# A nanobody against a putative Vitreoscilla assembly factor

The surface this nanobody covers runs from the edge of a sheet, along an exposed loop carrying an aspartate, to a helix of leucines and glutamates. It belongs to the putative NADH dehydrogenase [ubiquinone] 1 alpha subcomplex assembly factor 3 of Vitreoscilla, and the sequence used may be a single domain. Nothing here is measured: the structures are predictions, and every statement about binding is inferred from them.

Target sequence: MDFTEHNQGDVFRVDAYDAGSIEVAGQTYTQAILVKNNQVLPLDLATCQEMTEELLSELLQQSHQPELIVVGTGNKQQFLPPKLQVLIAKNRIGLEMMATPAACRTFNILLSEDRKVWAILWPTQAS

Starting nanobody: QVQLVESGGGLVQAGGSLRLSCAASGALSSFYYMTWFRQAPGKEREFVAAVNIKLDRTTYLPSVKGRFTISRDNAKNTVYLQMSSLKPEDTAVYYCGGTRRFGLLTASYFDYWGQGTQVTVSS

Here is the predicted structure of the unmutated complex.
Amino acid sequence: MDFTEHNQGDVFRVDAYDAGSIEVAGQTYTQAILVKNNQVLPLDLATCQEMTEELLSELLQQSHQPELIVVGTGNKQQFLPPKLQVLIAKNRIGLEMMATPAACRTFNILLSEDRKVWAILWPTQAS
Amino acid sequence: QVQLVESGGGLVQAGGSLRLSCAASGALSSFYYMTWFRQAPGKEREFVAAVNIKLDRTTYLPSVKGRFTISRDNAKNTVYLQMSSLKPEDTAVYYCGGTRRFGLLTASYFDYWGQGTQVTVSS
Repeated sequence: MDFTEHNQGDVFRVDAYDAGSIEVAGQTYTQAILVKNNQVLPLDLATCQEMTEELLSELLQQSHQPELIVVGTGNKQQFLPPKLQVLIAKNRIGLEMMATPAACRTFNILLSEDRKVWAILWPTQAS
Repeated sequence: QVQLVESGGGLVQAGGSLRLSCAASGALSSFYYMTWFRQAPGKEREFVAAVNIKLDRTTYLPSVKGRFTISRDNAKNTVYLQMSSLKPEDTAVYYCGGTRRFGLLTASYFDYWGQGTQVTVSS
């Protein structure tokens, strides 16, 4: 699925995705990524279950937090560890977890509505 | 604290090979990741390869995957980058980096750095 890049300043959106890859701002990523504002941060996480409180807390130490984090967990919906869901809620941040194709579409729609949103995305795997 | 010293850089023709070494003054097991980054003139430091010391999992920049191999020798506290099929665009100063933090592979999250070793690939 390809999306036309919008001229909406310097906020990054998902430009395309395919099996094994996600494209943002002209770059292709074959591992988990965090997309926020004008940054893409590669993550060494094989699944969303590998996320830790320490890592999540570091990511949330930014000067501006999102209203919502959209998580794309790969081929099918998975869930972050319960402790992390609680941590996100304590920071008053919304959380949506779904398969990555739906997450990419949801993230781009929310950005087009000027919502403050982050995406944490695992590429899908070919089967 | 732990010091990192790179070696093995040099001048090589396109298609050639080099092996970079990064000697650590302490145990590699004190780190979560050992990495190689590179910096070409006028560009920002770019991730090249990492090994997760705890999980023995490797990650590569897509443009070097299949050509470069990161490895380690814990007994010698040394990390290696075997580079093959080198291209002129691989020309850069290569830096060994280390961090005790989990999950992030961006340069800003690495606390330990070597001084770098120059790799120049001529056409």

Positions are counted straight along each chain, without an antibody numbering scheme. All mutations are in the nanobody, and each mutant is compared with the template, the best design up to that point.

## CDR1 and the target's aspartate

What does Y to H at position 33 do? The tyrosine rests against target D44 and hydrogen bonds to it. The mutant ranks better and becomes the template. Histidine still touches D44, but without the hydrogen bond in this model, and nanobody L104 loses contact with target L43. A smaller ring may fit more easily, though the contacts do not explain the gain.

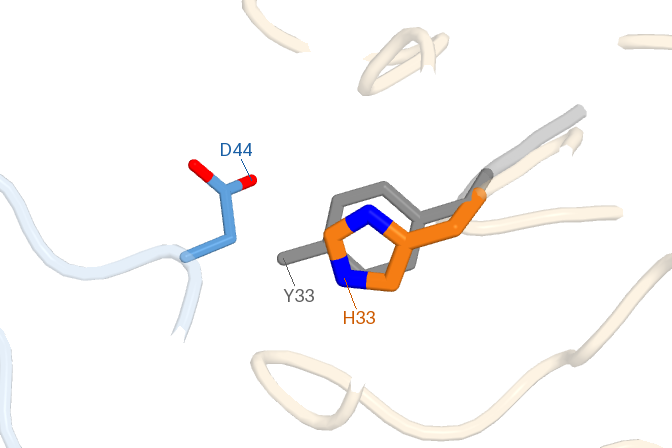
Y to H at position 33 beside target D44, with the old side chain gray, the new one orange and target residues blue. Only one of the repeated predictions is pictured each time, with dashes for its possible hydrogen bonds; the text follows the consensus of the predictions, so the two can differ.

How about H to N at position 33, where the histidine lies against target D44? The predicted effect is neutral, so H33 stays. Asparagine trades the packing for a hydrogen bond to D44, which suggests that either compact polar residue can serve.

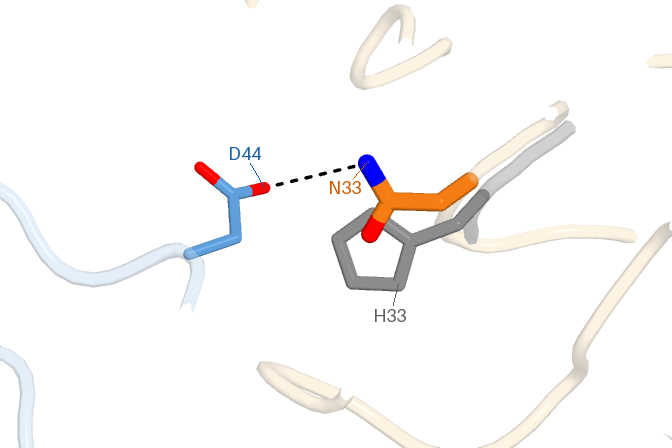
H to N at position 33, with target D44.

## CDR3 and the target's leucines

What follows from T to P at position 106? The threonine sits against target L41. This mutant is predicted to bind much more weakly. Proline keeps no stable contact with the target, and its ring, which restricts the backbone and removes an amide hydrogen, may distort CDR3.

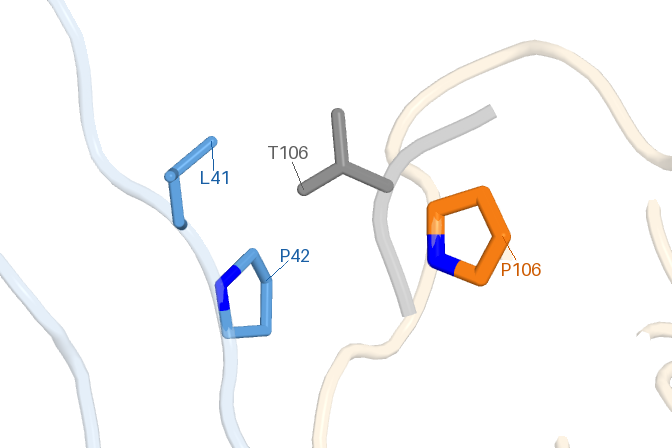
T to P at position 106, with target L41 and P42.

How do L to A at position 104 and L to F at position 105 fare together? L104 touches target L55, while L105 lies against target P42 and D44 and forms a backbone hydrogen bond with P42. The pair comes out far behind in the prediction. A104 only grazes the target, and F105 keeps the packing but loses the bond. New contacts from the nanobody framework to target Y29, T30 and P42 do not compensate. Either mutation could be responsible.

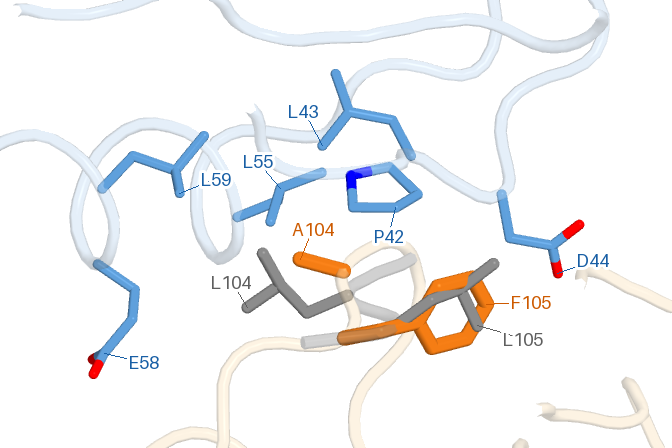
L to A at 104 and L to F at 105, with target P42, L43, D44, L55, E58 and L59.

What about T to N at position 59 with L to H at position 104? T59, in CDR2, touches target Q31, and L104 touches target L55. The predicted effect is positive, and both mutations enter the template. N59 hydrogen bonds to target D44, while H104 lies against target L55 and L59 and hydrogen bonds to E58. Nanobody L105 also picks up target L43, and nanobody R101 loses its salt bridge to E58. Both new hydrogen bonds may help, but this mutant cannot separate them.

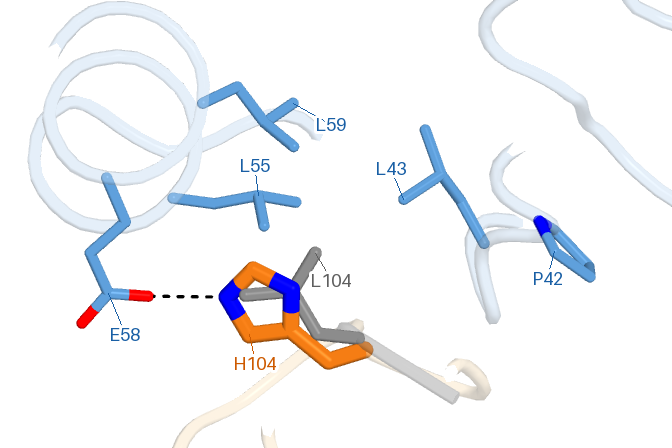
L to H at position 104, with target P42, L43, L55, E58 and L59.

## The rim and the polar center

Does Y to N at position 32 matter, given that this CDR1 tyrosine has no lasting contact with the target? The mutant comes out ahead in the prediction and is the new template. Asparagine makes no lasting contact either, so any benefit is presumably indirect, perhaps through the shape of CDR1.

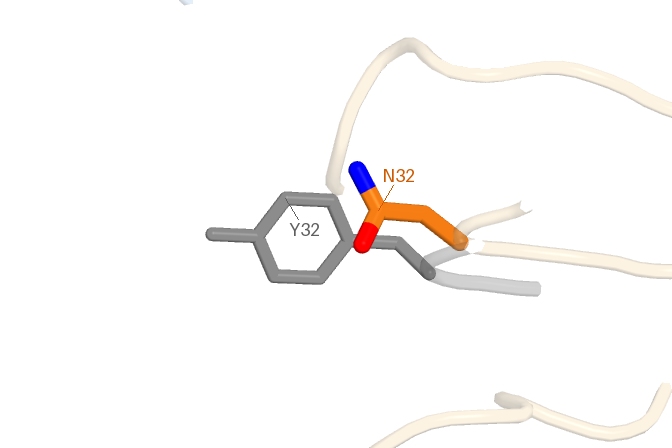
Y to N at position 32, with no target residue close enough to be drawn.

What happens with N to P at position 52? This CDR2 asparagine hydrogen bonds to target D44. The mutant ranks far worse, and the prediction cannot place it reliably on the target. Proline cannot donate that hydrogen bond and may also bend the loop out of shape.

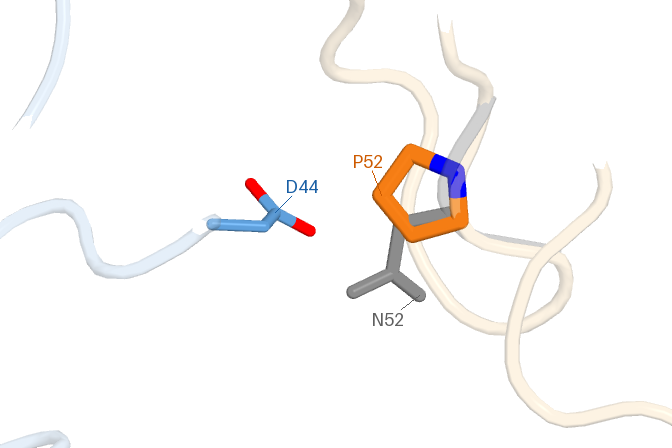
N to P at position 52, laid onto the template's pose, with target D44.

What is the effect of Y to S at position 109? This CDR3 tyrosine lies across target E58 and Q62 and hydrogen bonds to Q62. Predicted binding is much weaker. Serine holds no steady contact, and nanobody L105 slips off target L43. The short side chain probably cannot reach the helix that the ring covers.

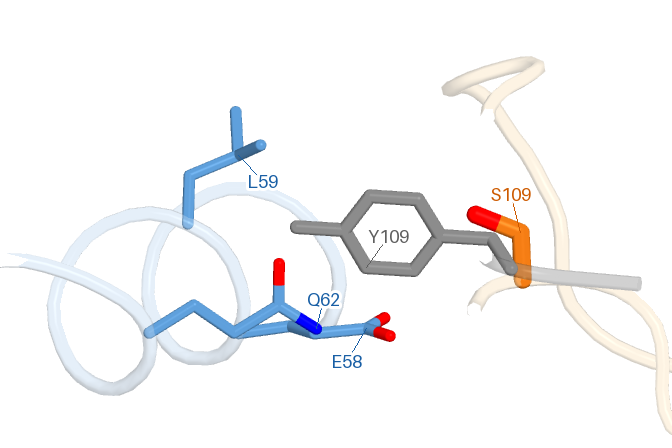
Y to S at position 109, with target E58, L59 and Q62.

And R to H at position 57? The CDR2 arginine forms salt bridges with target D44 and E50, hydrogen bonds to the D44 backbone and touches target A46. The predicted effect is strongly negative, with no dependable binding pose. Histidine is shorter and mostly uncharged, so it is unlikely to bridge the two acids.

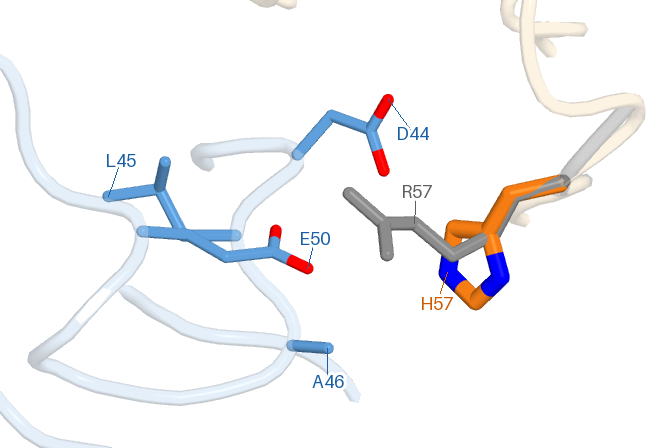
R to H at position 57, laid onto the template's pose, with target D44, L45, A46 and E50.

## From the helix face to the aspartate loop

How does the reversal, H to L at position 104, compare? In this template the histidine touches target L55 and hydrogen bonds to target E58. The mutant ranks worse. Leucine contacts target L41, L55 and L59 but cannot bond to E58, and nanobody Y109 stops packing against target Q62. This isolates a benefit of H104, probably because it suits both the nonpolar and the acidic parts of the helix.

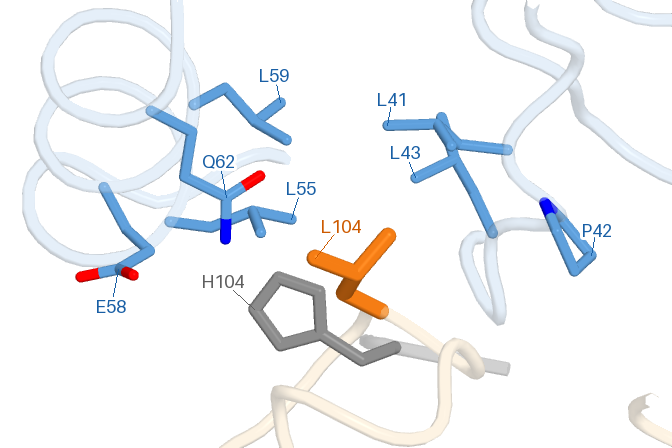
H to L at position 104, with target L41, P42, L43, L55, E58, L59 and Q62.

What comes of F to H at position 102 with G to S at position 103? F102 rests on target L45 and T52, and G103 forms a backbone hydrogen bond with target D44. The pair is predicted to bind more weakly. H102 merely brushes target L55, while S103 keeps the backbone bond and touches L45. Nanobody N59 and L105 gain contacts with target Q31. Losing the phenylalanine's packing is a plausible cost, but the serine may share the blame.

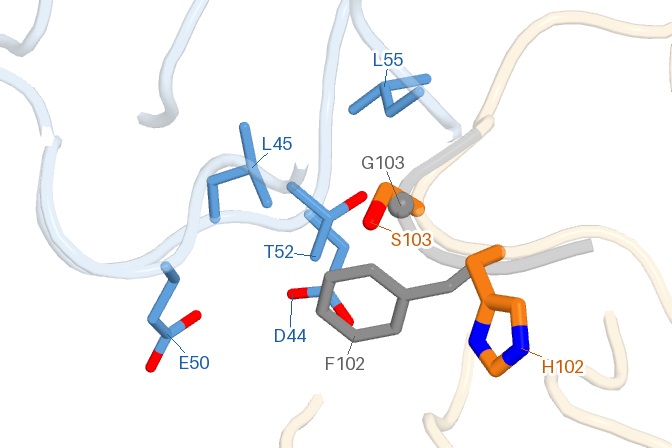
F to H at 102 and G to S at 103, with target D44, L45, E50, T52 and L55.

What does N to Y at position 59 do, where the asparagine hydrogen bonds to target D44? The mutant falls far behind in the prediction. Tyrosine also bonds to D44 and adds packing against D44 and target Q31, but nanobody R57 loses its hydrogen bond to the D44 backbone. The large ring may crowd its neighbors.

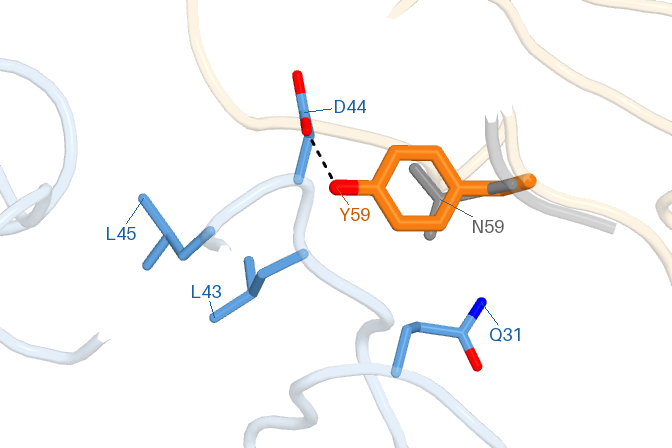
N to Y at position 59, with target Q31, L43, D44 and L45.

How do H to K at position 33 and T to I at position 106 combine? In the current template H33 both touches and hydrogen bonds to target D44, and T106 touches target L41. Together they rank much worse. Yet K33 forms a salt bridge with D44, I106 still touches L41, and nanobody R57 and F102 add contacts with target D44 and E50, respectively. These contacts do not explain the loss, and neither mutation can be singled out.

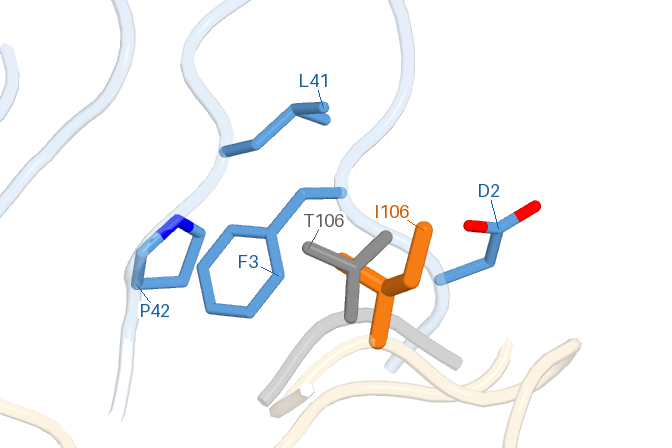
T to I at position 106, with target D2, F3, L41 and P42.

What changes with Y to F at position 109? The tyrosine covers target E58 and Q62, with a hydrogen bond to Q62. The mutant comes out about level in the prediction, and the template keeps Y109. Phenylalanine gives up the bond but covers both residues and reaches target L59. Set beside the serine mutant, this suggests that the ring matters more than the hydroxyl.

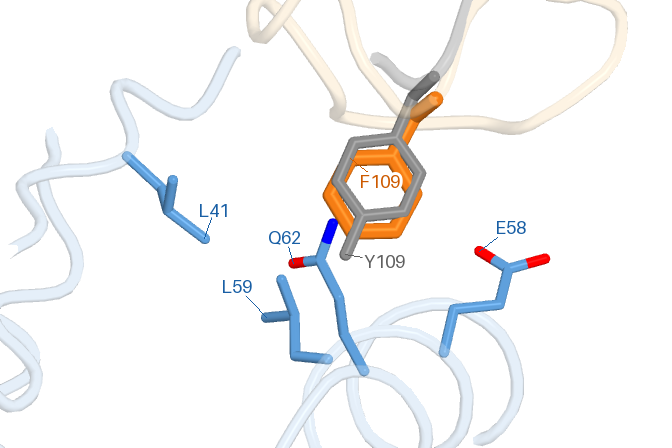
Y to F at position 109, with target L41, E58, L59 and Q62.

How does N to R at position 52 fare, replacing the asparagine that hydrogen bonds to target D44? The predicted effect is negative, even though arginine makes a salt bridge with D44 and bonds to its backbone. With nanobody R57 already there, a second long, positive side chain may be hard to accommodate.

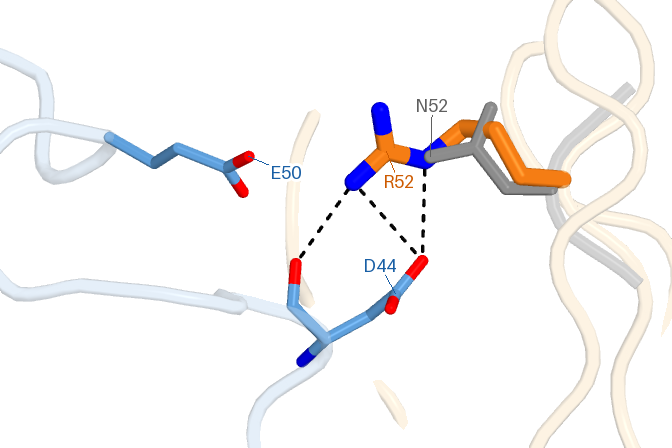
N to R at position 52, with target D44 and E50.

## CDR3 and its neighbors

What results from T to F at position 106, where threonine meets target L41? The mutant is predicted to bind far more weakly. Phenylalanine touches target L41 and L59, while nanobody Y109 loses its hydrogen bond to target Q62. That bond seems dispensable in the F109 mutant, so it is an unlikely cause alone. Along with the proline and isoleucine mutants, this hints that threonine's small, polar side chain suits the local shape of CDR3.

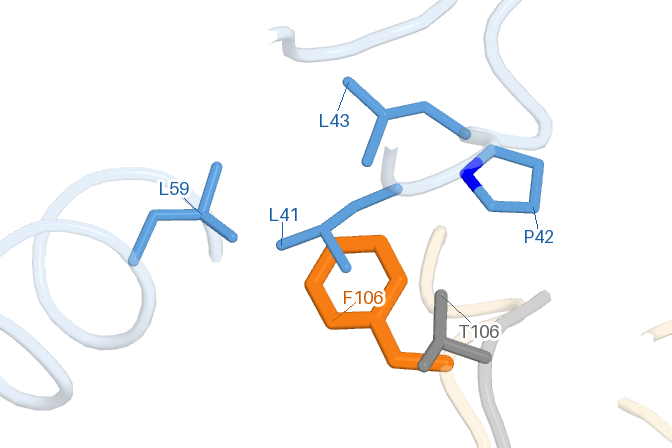
T to F at position 106, with target L41, P42, L43 and L59.

What if N to R at position 52 comes with R to Y at position 101? N52 hydrogen bonds to target D44, and R101 only skims target E58. The double mutant ranks far worse and has no trustworthy pose. R52 alone costs less, so Y101 appears to add harm, at least in this pairing. R101 may support the loop or offset the nearby negative charge.

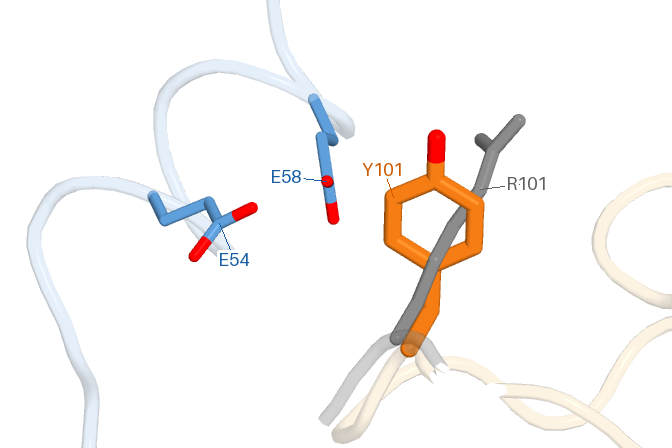
R to Y at position 101, laid onto the template's pose, with target E54 and E58.

And G to Y at position 103, where glycine makes a backbone hydrogen bond with target D44? The predicted effect is large and negative. Tyrosine keeps the bond and touches target D44, L45 and L55, but the nanobody shifts and its F102 leaves target L45 and T52. The new ring seems to displace its neighbor.

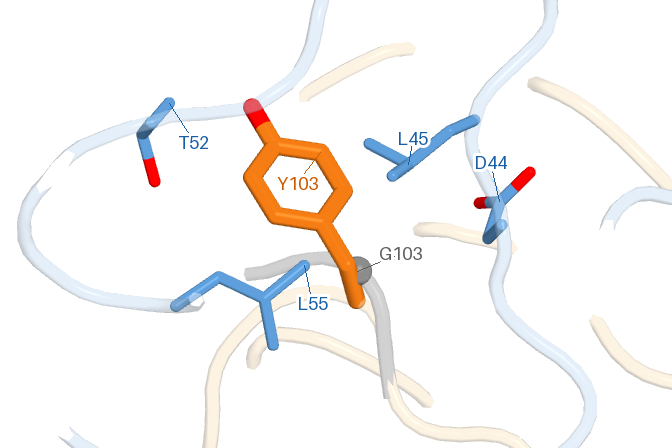
G to Y at position 103, with target D44, L45, T52 and L55.

## What the target wants from a binder

The best design carries Y to N at position 32, Y to H at 33, T to N at 59 and L to H at 104. It ranks far better than the starting nanobody, and its interface is predicted with confidence.

Best design: QVQLVESGGGLVQAGGSLRLSCAASGALSSFNHMTWFRQAPGKEREFVAAVNIKLDRTNYLPSVKGRFTISRDNAKNTVYLQMSSLKPEDTAVYYCGGTRRFGHLTASYFDYWGQGTQVTVSS

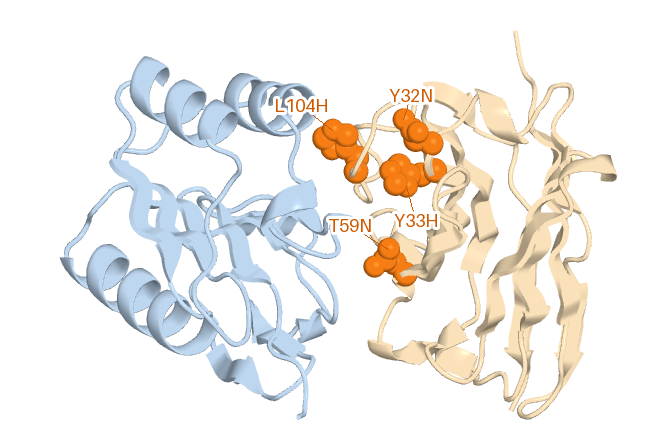
The whole final complex, with the target pale blue, the nanobody pale orange and side chains that differ from the start as orange spheres.

The predictions favor a close-fitting set of hydrogen bonds around target D44. On the nanobody, that means histidine or asparagine at 33, asparagine at 52 and 59, and the backbone of G103. One arginine, R57, spans target D44 and E50.

Along CDR3, they favor F102 against target L45 and T52, L105 along the backbone from target P42 to D44, and T106 beside target L41, although 102 and 105 are only changed in double mutants. The target's helix is best met by H104, which both packs and bonds to E58, and an aromatic ring at 109. Away from direct contact, N32 is preferred to tyrosine, and R101 seems worth keeping.

The changes to avoid, by these predictions, are proline at 52 or 106, large rings at 59, 103 or 106, and shorter side chains at 57 or 109. Extra positive charge beside target D44 brings no predicted gain, and added contacts often fail to help when they disturb those already in place.